# Minibinder replacements against a VOC domain-containing protein

The starting design was a 78-residue, three-helix minibinder that lay with its second and third helices against the strands and loops of its target, a VOC domain-containing protein.

Starting design: SEKEIIRAEFAKALRIADEAAAHMEDPEDKENFESYVDYLERRFNRSTDEAEMASLLRQLRRVAPVVYLSDSEYFRRQ

Target: MNYDNFFYPAEDLDESKKFYNEVLELPIKFDFSQKGMIAFNVGNEEAAIIIKDKQKFPDIQPSVWIEVENVQTTYEKLLKKNVKFRSKPFKIPTGWVVELYDPSGNIIGITDYNTE

In silico complex, binder last:
């Protein structure tokens, strides 16, 4: 189990870009500004901070994303523990994803890289 | 060997990244995505360190979901 990425809303994408890149001095990892996303490196960490433009993603909330070995297995185990999910697991071309809520309503994303 | 497994998985991740690039409509975003993928591939091909190769594989795997997660409402409805 490893951190995948950290997602935060940006009210103004250009203003937020300057904050992370210039004020915090975090290098840009990749810049998908037209899709409303910019990723920043933090030291030697593999996981990035990714900001998402709230104008393009109105429902965006802060979230931590965690890589697991198998999303479906993790989902079934957590369902038995009465964890609240945003949806059933769904497939994207890189693997499976699902989002859940902690007891305080914070979003946690779960992903794998099983391309079955 | 572990390195051979990592190389095979890296090649698979490259194909998936190429497919993600095909879904990108904006030329500037697509160029930035392809440049990042190319940077990872160049480092991978030059590396002889298994730990570095595994790290580069993980980083390559993580870039394509960013593209698809930006369209996540669409994929949730499949």
């Amino acid at each position: 189990m490893n951190y995948d990425n950290f997602f935060y809303p940006a009210e103004d994408l250009d203003e937020s870009k300057k904050f992370y890149n210039e004020v915090l001095e975090l290098p840009i990892k990749f810049d998908f500004s037209q899709k409303g996303m910019i990723a920043f490196n933090v030291g030697n960490e593999e996981a990035a901070i990714i900001i998402k433009d709230k104008q393009k993603f109105p429902d965006i909330q802060p979230s931590v994303w965690i890589e697991v070995e198998n999303v479906q297995t993790t989902y079934e185990k957590l369902l038995k523990k009465n964890v609240k999910f945003r949806s059933k697991p769904f497939k994207i071309p890189t693997g499976w994803v699902v989002e859940l809520y902690d007891p305080s309503g914070n979003i946690i994303g779960i992903t794998d890289y099983n391309t079955e | 060997s572990e390195k051979e497994i990592i190389r095979a998985e890296f090649a698979k991740a490259l194909r998936i990244a190429d497919e993600a690039a095909a879904h990108m409509e904006d030329p500037e975003d697509k160029e930035n995505f392809e440049s990042y993928v190319d940077y990872l591939e160049r480092r991978f091909n030059r590396s002889t360190d298994e730990a570095e190769m595994a790290s580069l594989l993980r980083q390559l795997r993580r870039v394509a979901p960013v593209v698809y997660l930006s369209d996540s409402e669409y994929f949730r409805r499949q």

Binder helix 2 ran beside the target segment from Lys29 to Lys35. Helix 3 stretched from the target's acidic Asp4, Glu46 and Glu67 to a largely nonpolar surface that included Phe32, Met37, Ile92 and Pro93.

A script chose the replacements, and each candidate was made from, and compared with, the best design so far, called the parent. All structures and changes in binding were computed rather than measured.

## D29P/N32S

The D29P/N32S candidate was predicted to bind far worse than the parent and was dropped. Binder Asp29 had hydrogen-bonded to the backbone of target Ser33, Gln34 and Lys35, and binder Asn32 to that of target Asp31. No reliable pose emerged afterwards. Proline cannot make such side-chain bonds and can distort a helix, making it the likelier cause, though neither replacement was isolated.

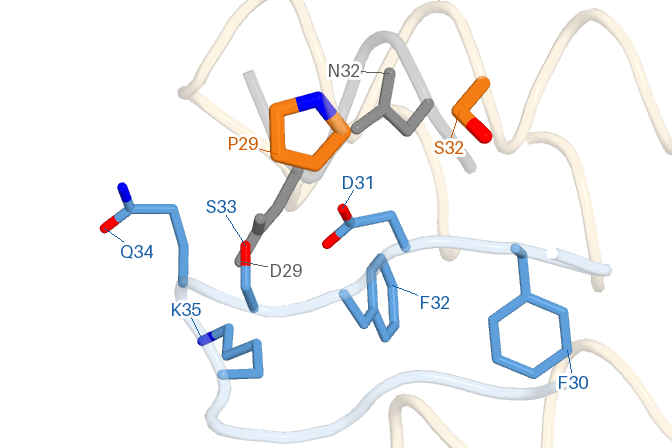
D29P/N32S beside target Phe30 to Lys35, with old side chains gray, new ones orange and target residues blue. Dashes in these pictures mark polar contacts in a single prediction; only those that persist from model to model count as bonds in the text.

## R61F/V67D

With R61F/V67D, the binder was expected to associate far less readily, and the parent stayed. Binder Arg61 had rested on target Tyr113, while binder Val67 had grazed target Phe32 and Lys35. The candidate could not be placed with confidence. A carboxylate beside an aromatic ring may have been costly, as may the loss of the arginine.

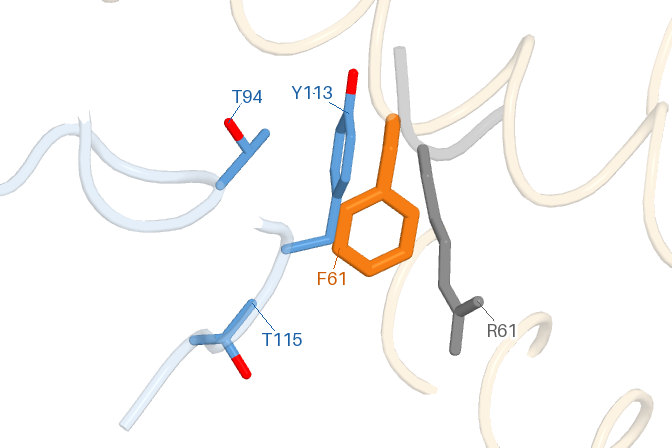
R61F with target Thr94, Tyr113 and Thr115.

## A64S/V66T

Introduced into the parent, A64S/V66T greatly tightened predicted binding and was carried forward. Binder Ser64 only brushed target Thr94, as alanine had, and binder Thr66 kept valine's contacts with target Phe30, Phe32 and Met37. Elsewhere, binder Asn32 gained packing against target Phe32, and the backbone of binder Val67 hydrogen-bonded to target Lys35. Both replacements added a hydroxyl with little change in size, which may have suited a partly exposed surface, but their contributions could not be separated.

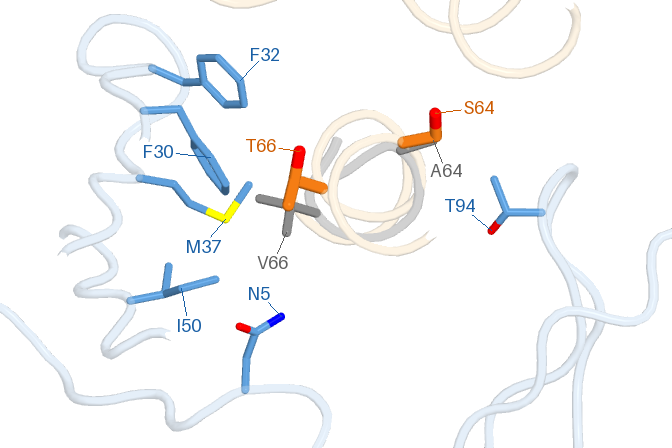
A64S/V66T with target Phe30, Phe32, Met37 and Thr94.

## F75R

The F75R candidate was predicted to bind about as well as the parent and was not kept. Binder Phe75 had no persistent target contact in this parent. Arginine reached target Phe90, apparently to little benefit.

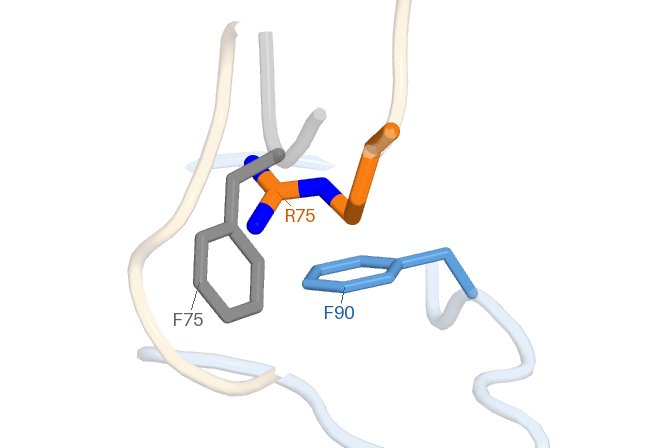
F75R near target Phe90, with the old binder laid onto the new pose.

## F33L

The binder carrying F33L was expected to associate about as readily as the parent, which remained in place. Leucine lay against target Phe32 as phenylalanine had, suggesting that this contact did not need a ring. Binder Met24 gained contact with target Lys35, while binder Asn32 lost its packing with target Phe32.

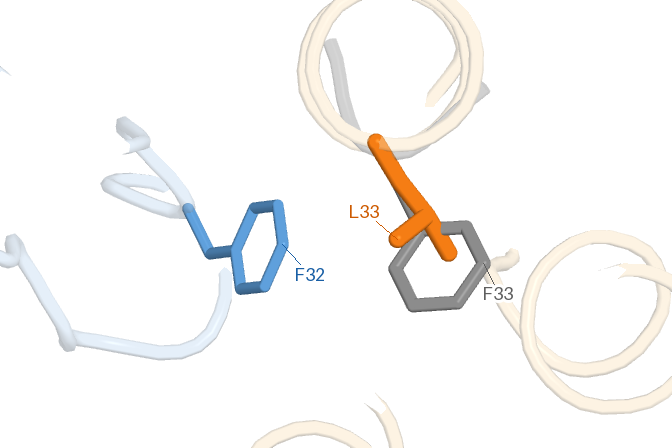
F33L against target Phe32.

## R62H/V67D/L69D

Built into the parent, R62H/V67D/L69D greatly loosened predicted binding and was discarded. Binder Arg62 had formed salt bridges with target Asp4, Glu46 and Glu67 and a hydrogen bond to the backbone of target Tyr3. Binder Val67 had bonded through its backbone to target Lys35, and binder Leu69 had skimmed target Lys52 and Phe57. No dependable pose remained. Removing a positive charge from an acidic patch plausibly hurt, though the new aspartates may have too.

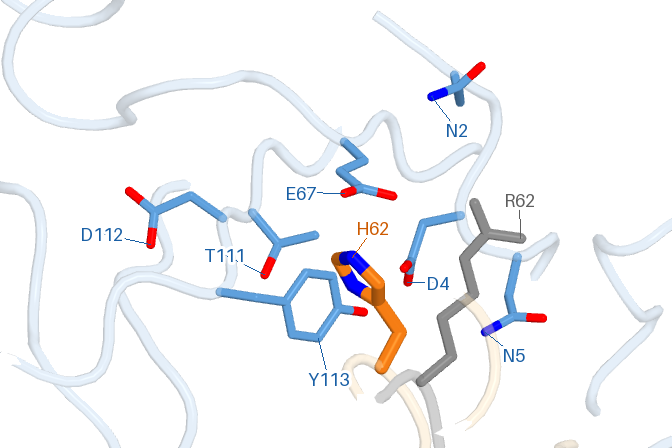
R62H laid onto the earlier design's pose, near target Asp4, Glu67 and Tyr113.

## M24L/N32S/Y68F

The M24L/N32S/Y68F candidate was predicted to bind better and became the parent. Binder Leu24 kept methionine's contact with target Phe32 and added target Lys35. Binder Ser32 preserved the hydrogen bond to the backbone of target Asp31, and binder Phe68 covered target Ile92, Pro93 and Thr94 as tyrosine had.

The pose also shifted. Binder Ile16 and Glu19 reached target Pro93, binder Val67 exchanged its bond to target Lys35 for packing with target Phe32, and binder Thr66 left target Phe30 and Phe32. The gain may have come from this reseating, and no single replacement could be credited.

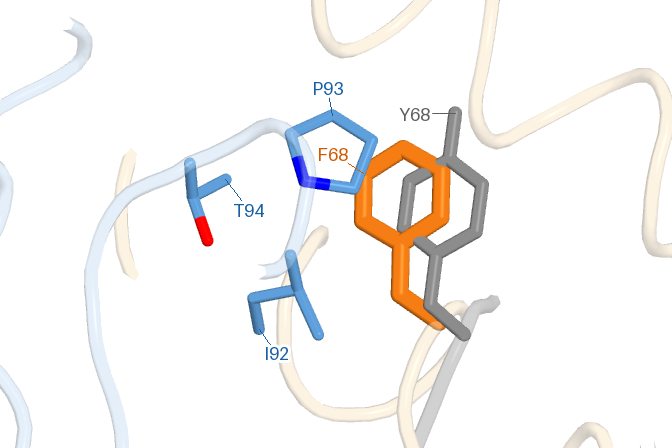
Y68F against target Ile92, Pro93 and Thr94.

## F33L/Y74I

With F33L/Y74I, the binder was expected to associate more readily, and both replacements were kept. Binder Leu33 still met target Phe32, neither residue at binder position 74 held a lasting contact, and binder Ser70 lost its packing with target Lys35. F33L alone had been neutral, which hinted at Y74I, although that was in a different parent. The contacts did not explain the gain.

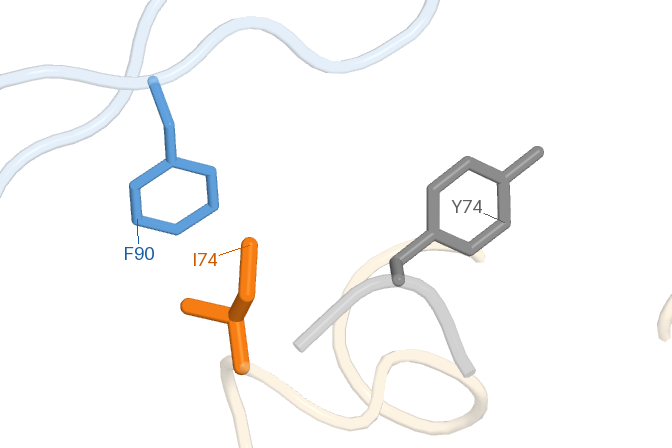
Y74I with target Phe90, the old binder laid onto the new pose.

## D29H/R76N

Placed in the parent, D29H/R76N sharply weakened predicted binding and was rejected. Binder Asp29 had held the backbone of target Ser33 to Lys35, whereas binder Arg76 had only grazed target Asp59. The candidate had no trustworthy pose. As with D29P/N32S, the likeliest cause was the loss of a small carboxylate well suited to accepting hydrogen bonds from backbone amides.

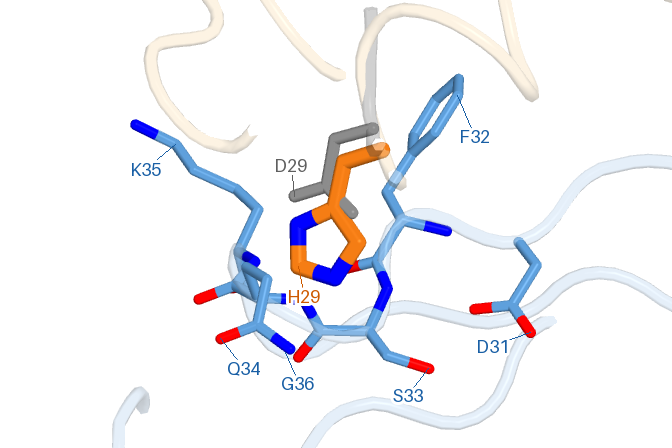
D29H laid onto the earlier design's pose, beside target Asp31 to Gly36.

## S64N/F68E/F75V

The S64N/F68E/F75V candidate was predicted to bind far worse and was dropped. In the parent, binder Phe68 had covered target Ile92, Pro93 and Thr94, while binder Ser64 and Phe75 had made little or no contact. The new complex could not be modelled confidently. Glutamate facing a largely nonpolar patch was the main suspect, though it was not tested alone.

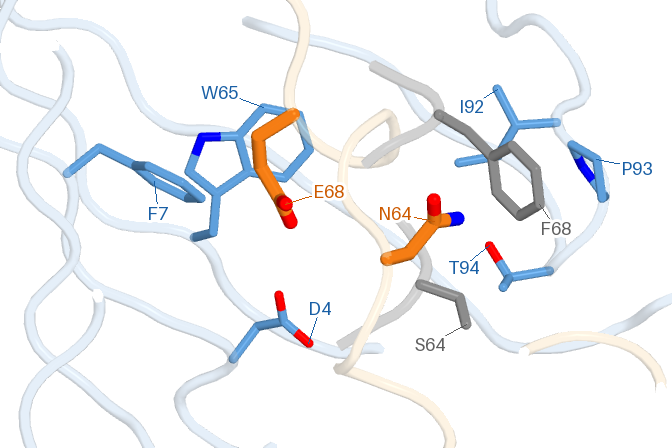
S64N/F68E laid onto the earlier design's pose, near target Trp65, Ile92, Pro93 and Thr94.

## H23S/L69P/R76K

The binder carrying H23S/L69P/R76K was expected to associate far less readily, so the parent stayed. Binder Leu69 had by now nestled among target Trp65, Phe90, Ile92 and Val97. Binder His23 had made a backbone hydrogen bond to target Lys35, and binder Arg76 had brushed target Asp59. None of the new residues held a stable contact, and binder Ile16, Glu19 and Leu24 also lost packing. Proline may have both vacated the hydrophobic patch and disturbed helix 3.

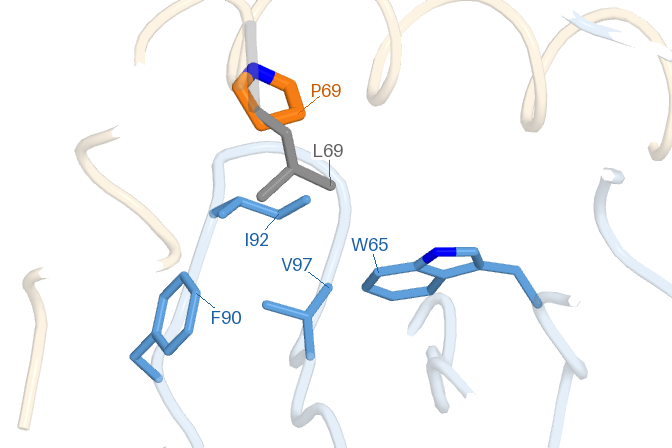
L69P with target Trp65, Phe90, Ile92 and Val97.

## R62T/F68M/F75W

Introduced into the parent, R62T/F68M/F75W greatly loosened predicted binding and was discarded. Binder Thr62 made none of arginine's salt bridges, and binder Met68 retained only target Pro93. Binder Trp75 gained target Phe90 and Ile92, but binder Leu69 lost those same partners. The added ring apparently could not offset the lost charge pairing and packing.

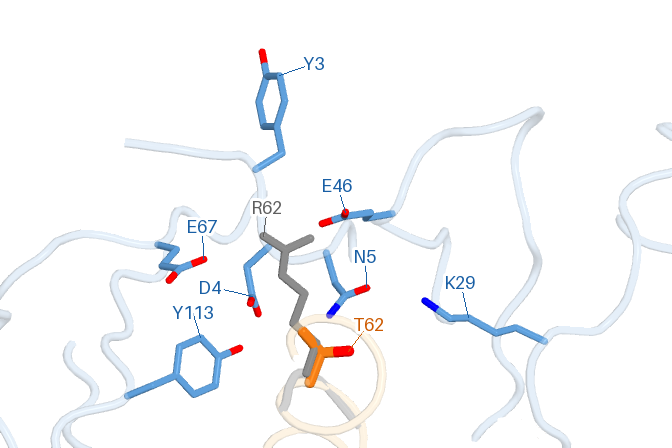
R62T with target Tyr3, Asp4, Glu46 and Glu67.

## I74L

The I74L candidate was predicted to bind about as well as the parent and was not adopted. Neither isomer at binder position 74 made lasting contact with the target, consistent with the neutral result.

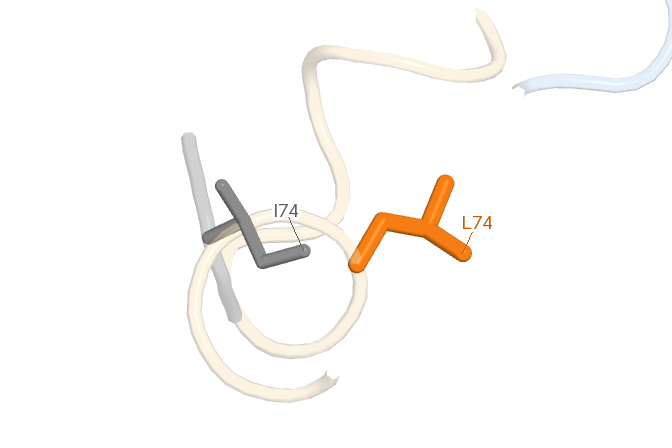
I74L with the old binder laid onto the new pose and no target residue close enough to draw.

## R62T

With R62T alone, the binder was expected to associate less readily, and the parent was retained. Threonine lost the salt bridges to target Asp4, Glu46 and Glu67 and the bond to the backbone of target Tyr3, leaving only glancing contacts. Binder Arg58 gained packing with target Glu46, while binder Val63 lost target Phe32. Arginine's reach and charge therefore seemed to matter. The larger loss with R62T/F68M/F75W suggested a further cost from one or both of the other replacements.

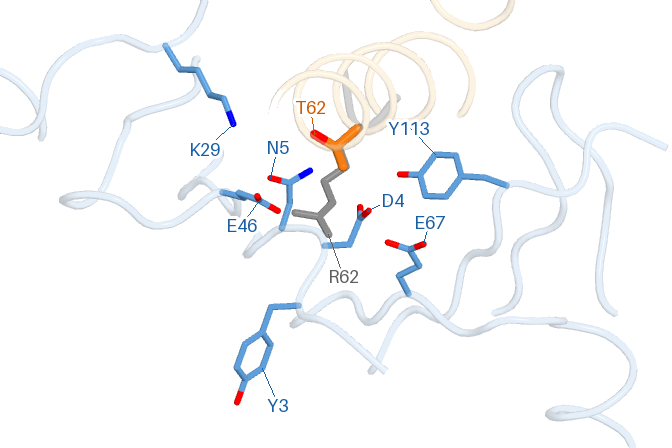
R62T among target Asp4, Asn5, Lys29, Glu46, Glu67 and Tyr113.

## F75Y

Built into the parent, F75Y left predicted binding about unchanged and was not kept. Neither ring engaged the target consistently. New contacts of binder Thr66 with target Phe7 and binder Ser70 with target Lys35 brought no evident advantage.

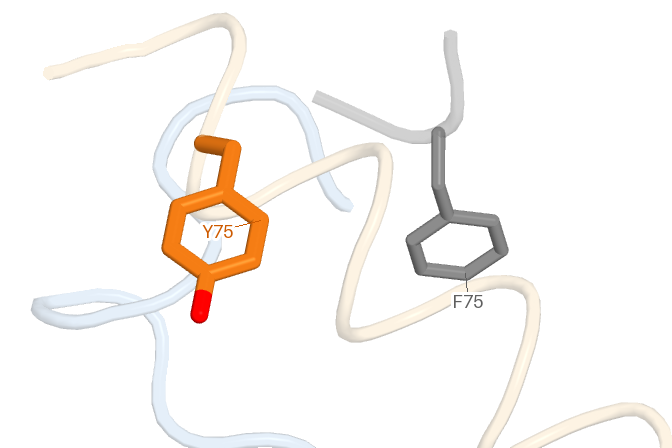
F75Y with the old binder laid onto the new pose and no target residue near enough to show.

## P65G

The P65G candidate was predicted to bind better and became the parent. Binder Pro65 had pressed against target Thr94 and Tyr113, whereas glycine only skimmed target Ile92 and Thr94. Binder Gln59 gained hydrogen bonds to target Lys29 and the backbone of target Glu46, and binder Thr66 regained target Phe30, although binder Leu69 lost target Phe90 and Ile92. Removing a rigid ring from within helix 3 may have let the helix settle more favorably.

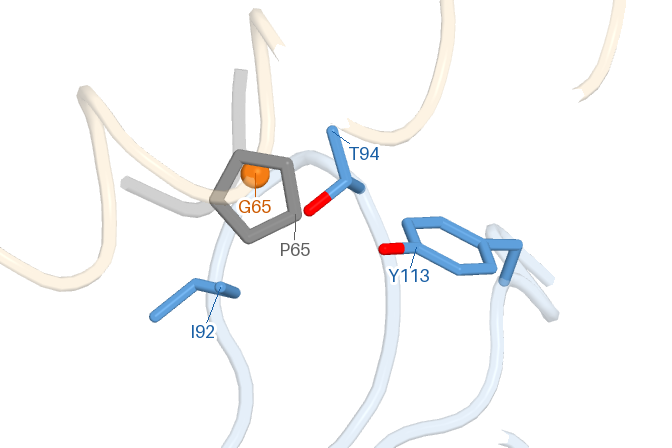
P65G with target Ile92, Thr94 and Tyr113.

## F75R in the Gly65 parent

The binder carrying F75R was expected to associate about as readily as the parent and was not adopted. Neither side chain held a target contact. Binder Arg76 no longer lay close to the like-charged target Arg86, but any relief was apparently small.

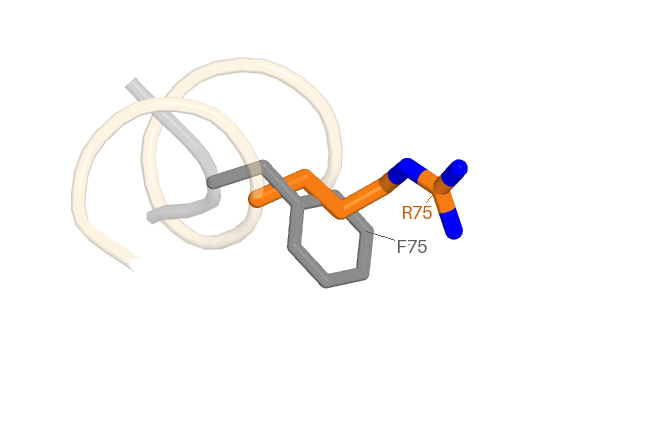
F75R, with no target residue close enough to draw.

## I5R/D26S

Placed in the parent, I5R/D26S roughly preserved predicted binding and was not carried forward. Binder position 5 had no lasting contact before or after. In the binder's loop, Ser26 leaned on target Gln34 as aspartate had, suggesting that this contact needed no charge.

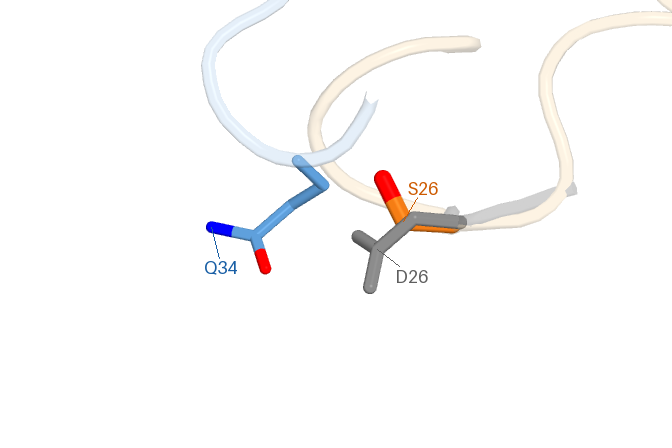
D26S beside target Gln34.

## E34Y

The E34Y candidate was predicted to bind about as well as the parent, which stayed. Neither residue at binder position 34 engaged the target steadily. Added packing of binder Lys12 with target Thr115 and binder Ser72 with target Phe90 made no clear difference.

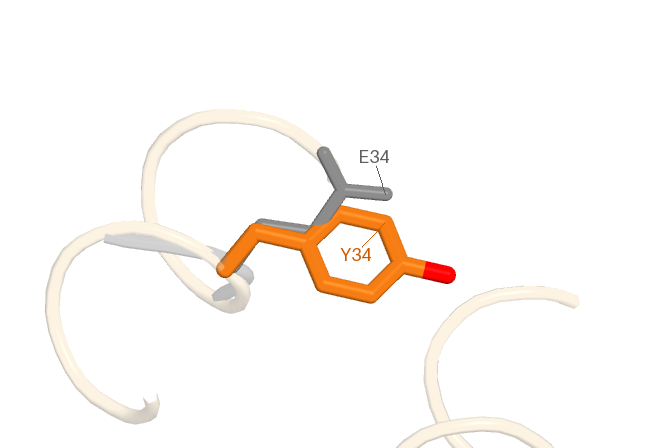
E34Y, with no target residue near enough to show.

## M24L/N32S/F33L/A64S/P65G/V66T/Y68F/Y74I

The best design overall combined A64S/V66T, M24L/N32S/Y68F, F33L/Y74I and P65G. It was predicted to bind far better than the starting design, with a confidently modelled interface.

Final design: SEKEIIRAEFAKALRIADEAAAHLEDPEDKESLESYVDYLERRFNRSTDEAEMASLLRQLRRVSGTVFLSDSEIFRRQ

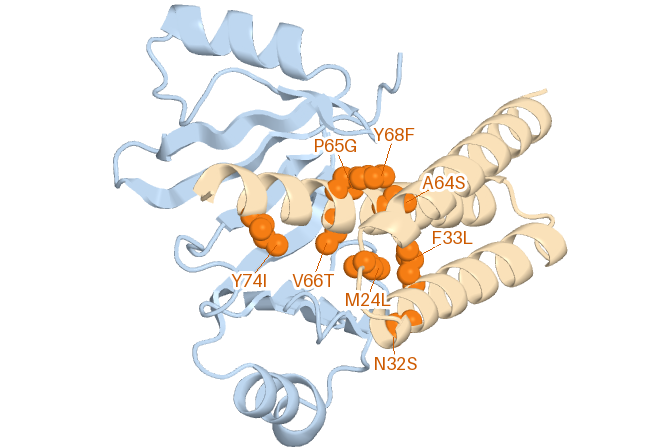
The whole final complex, with the target pale blue, the binder pale orange and side chains that differ from the start as orange spheres.

## What the predictions favored

The predictions favored two polar anchors on the binder: Asp29 against the backbone of target Ser33 to Lys35, and Arg62 among target Asp4, Glu46 and Glu67. Only the arginine was tested by a single replacement.

Around these anchors, the favored binder offered nonpolar side chains: Leu24, Leu33, Val63 and Val67 around target Phe32, Phe68 over target Ile92 to Thr94, and Leu69 against target Trp65. Small residues suited binder positions 64 to 66, where Ser64 and Thr66 together brought a large predicted gain and glycine outdid proline at 65. Binder positions 5, 26, 34 and 75 accepted replacements without clear benefit, and isoleucine and leucine served equally at 74.

The predictions argued against removing either anchor, placing acidic residues at binder positions 67 to 69, or putting proline at 69. Most of those warnings came from combined replacements, so the blame on any one residue remained an inference.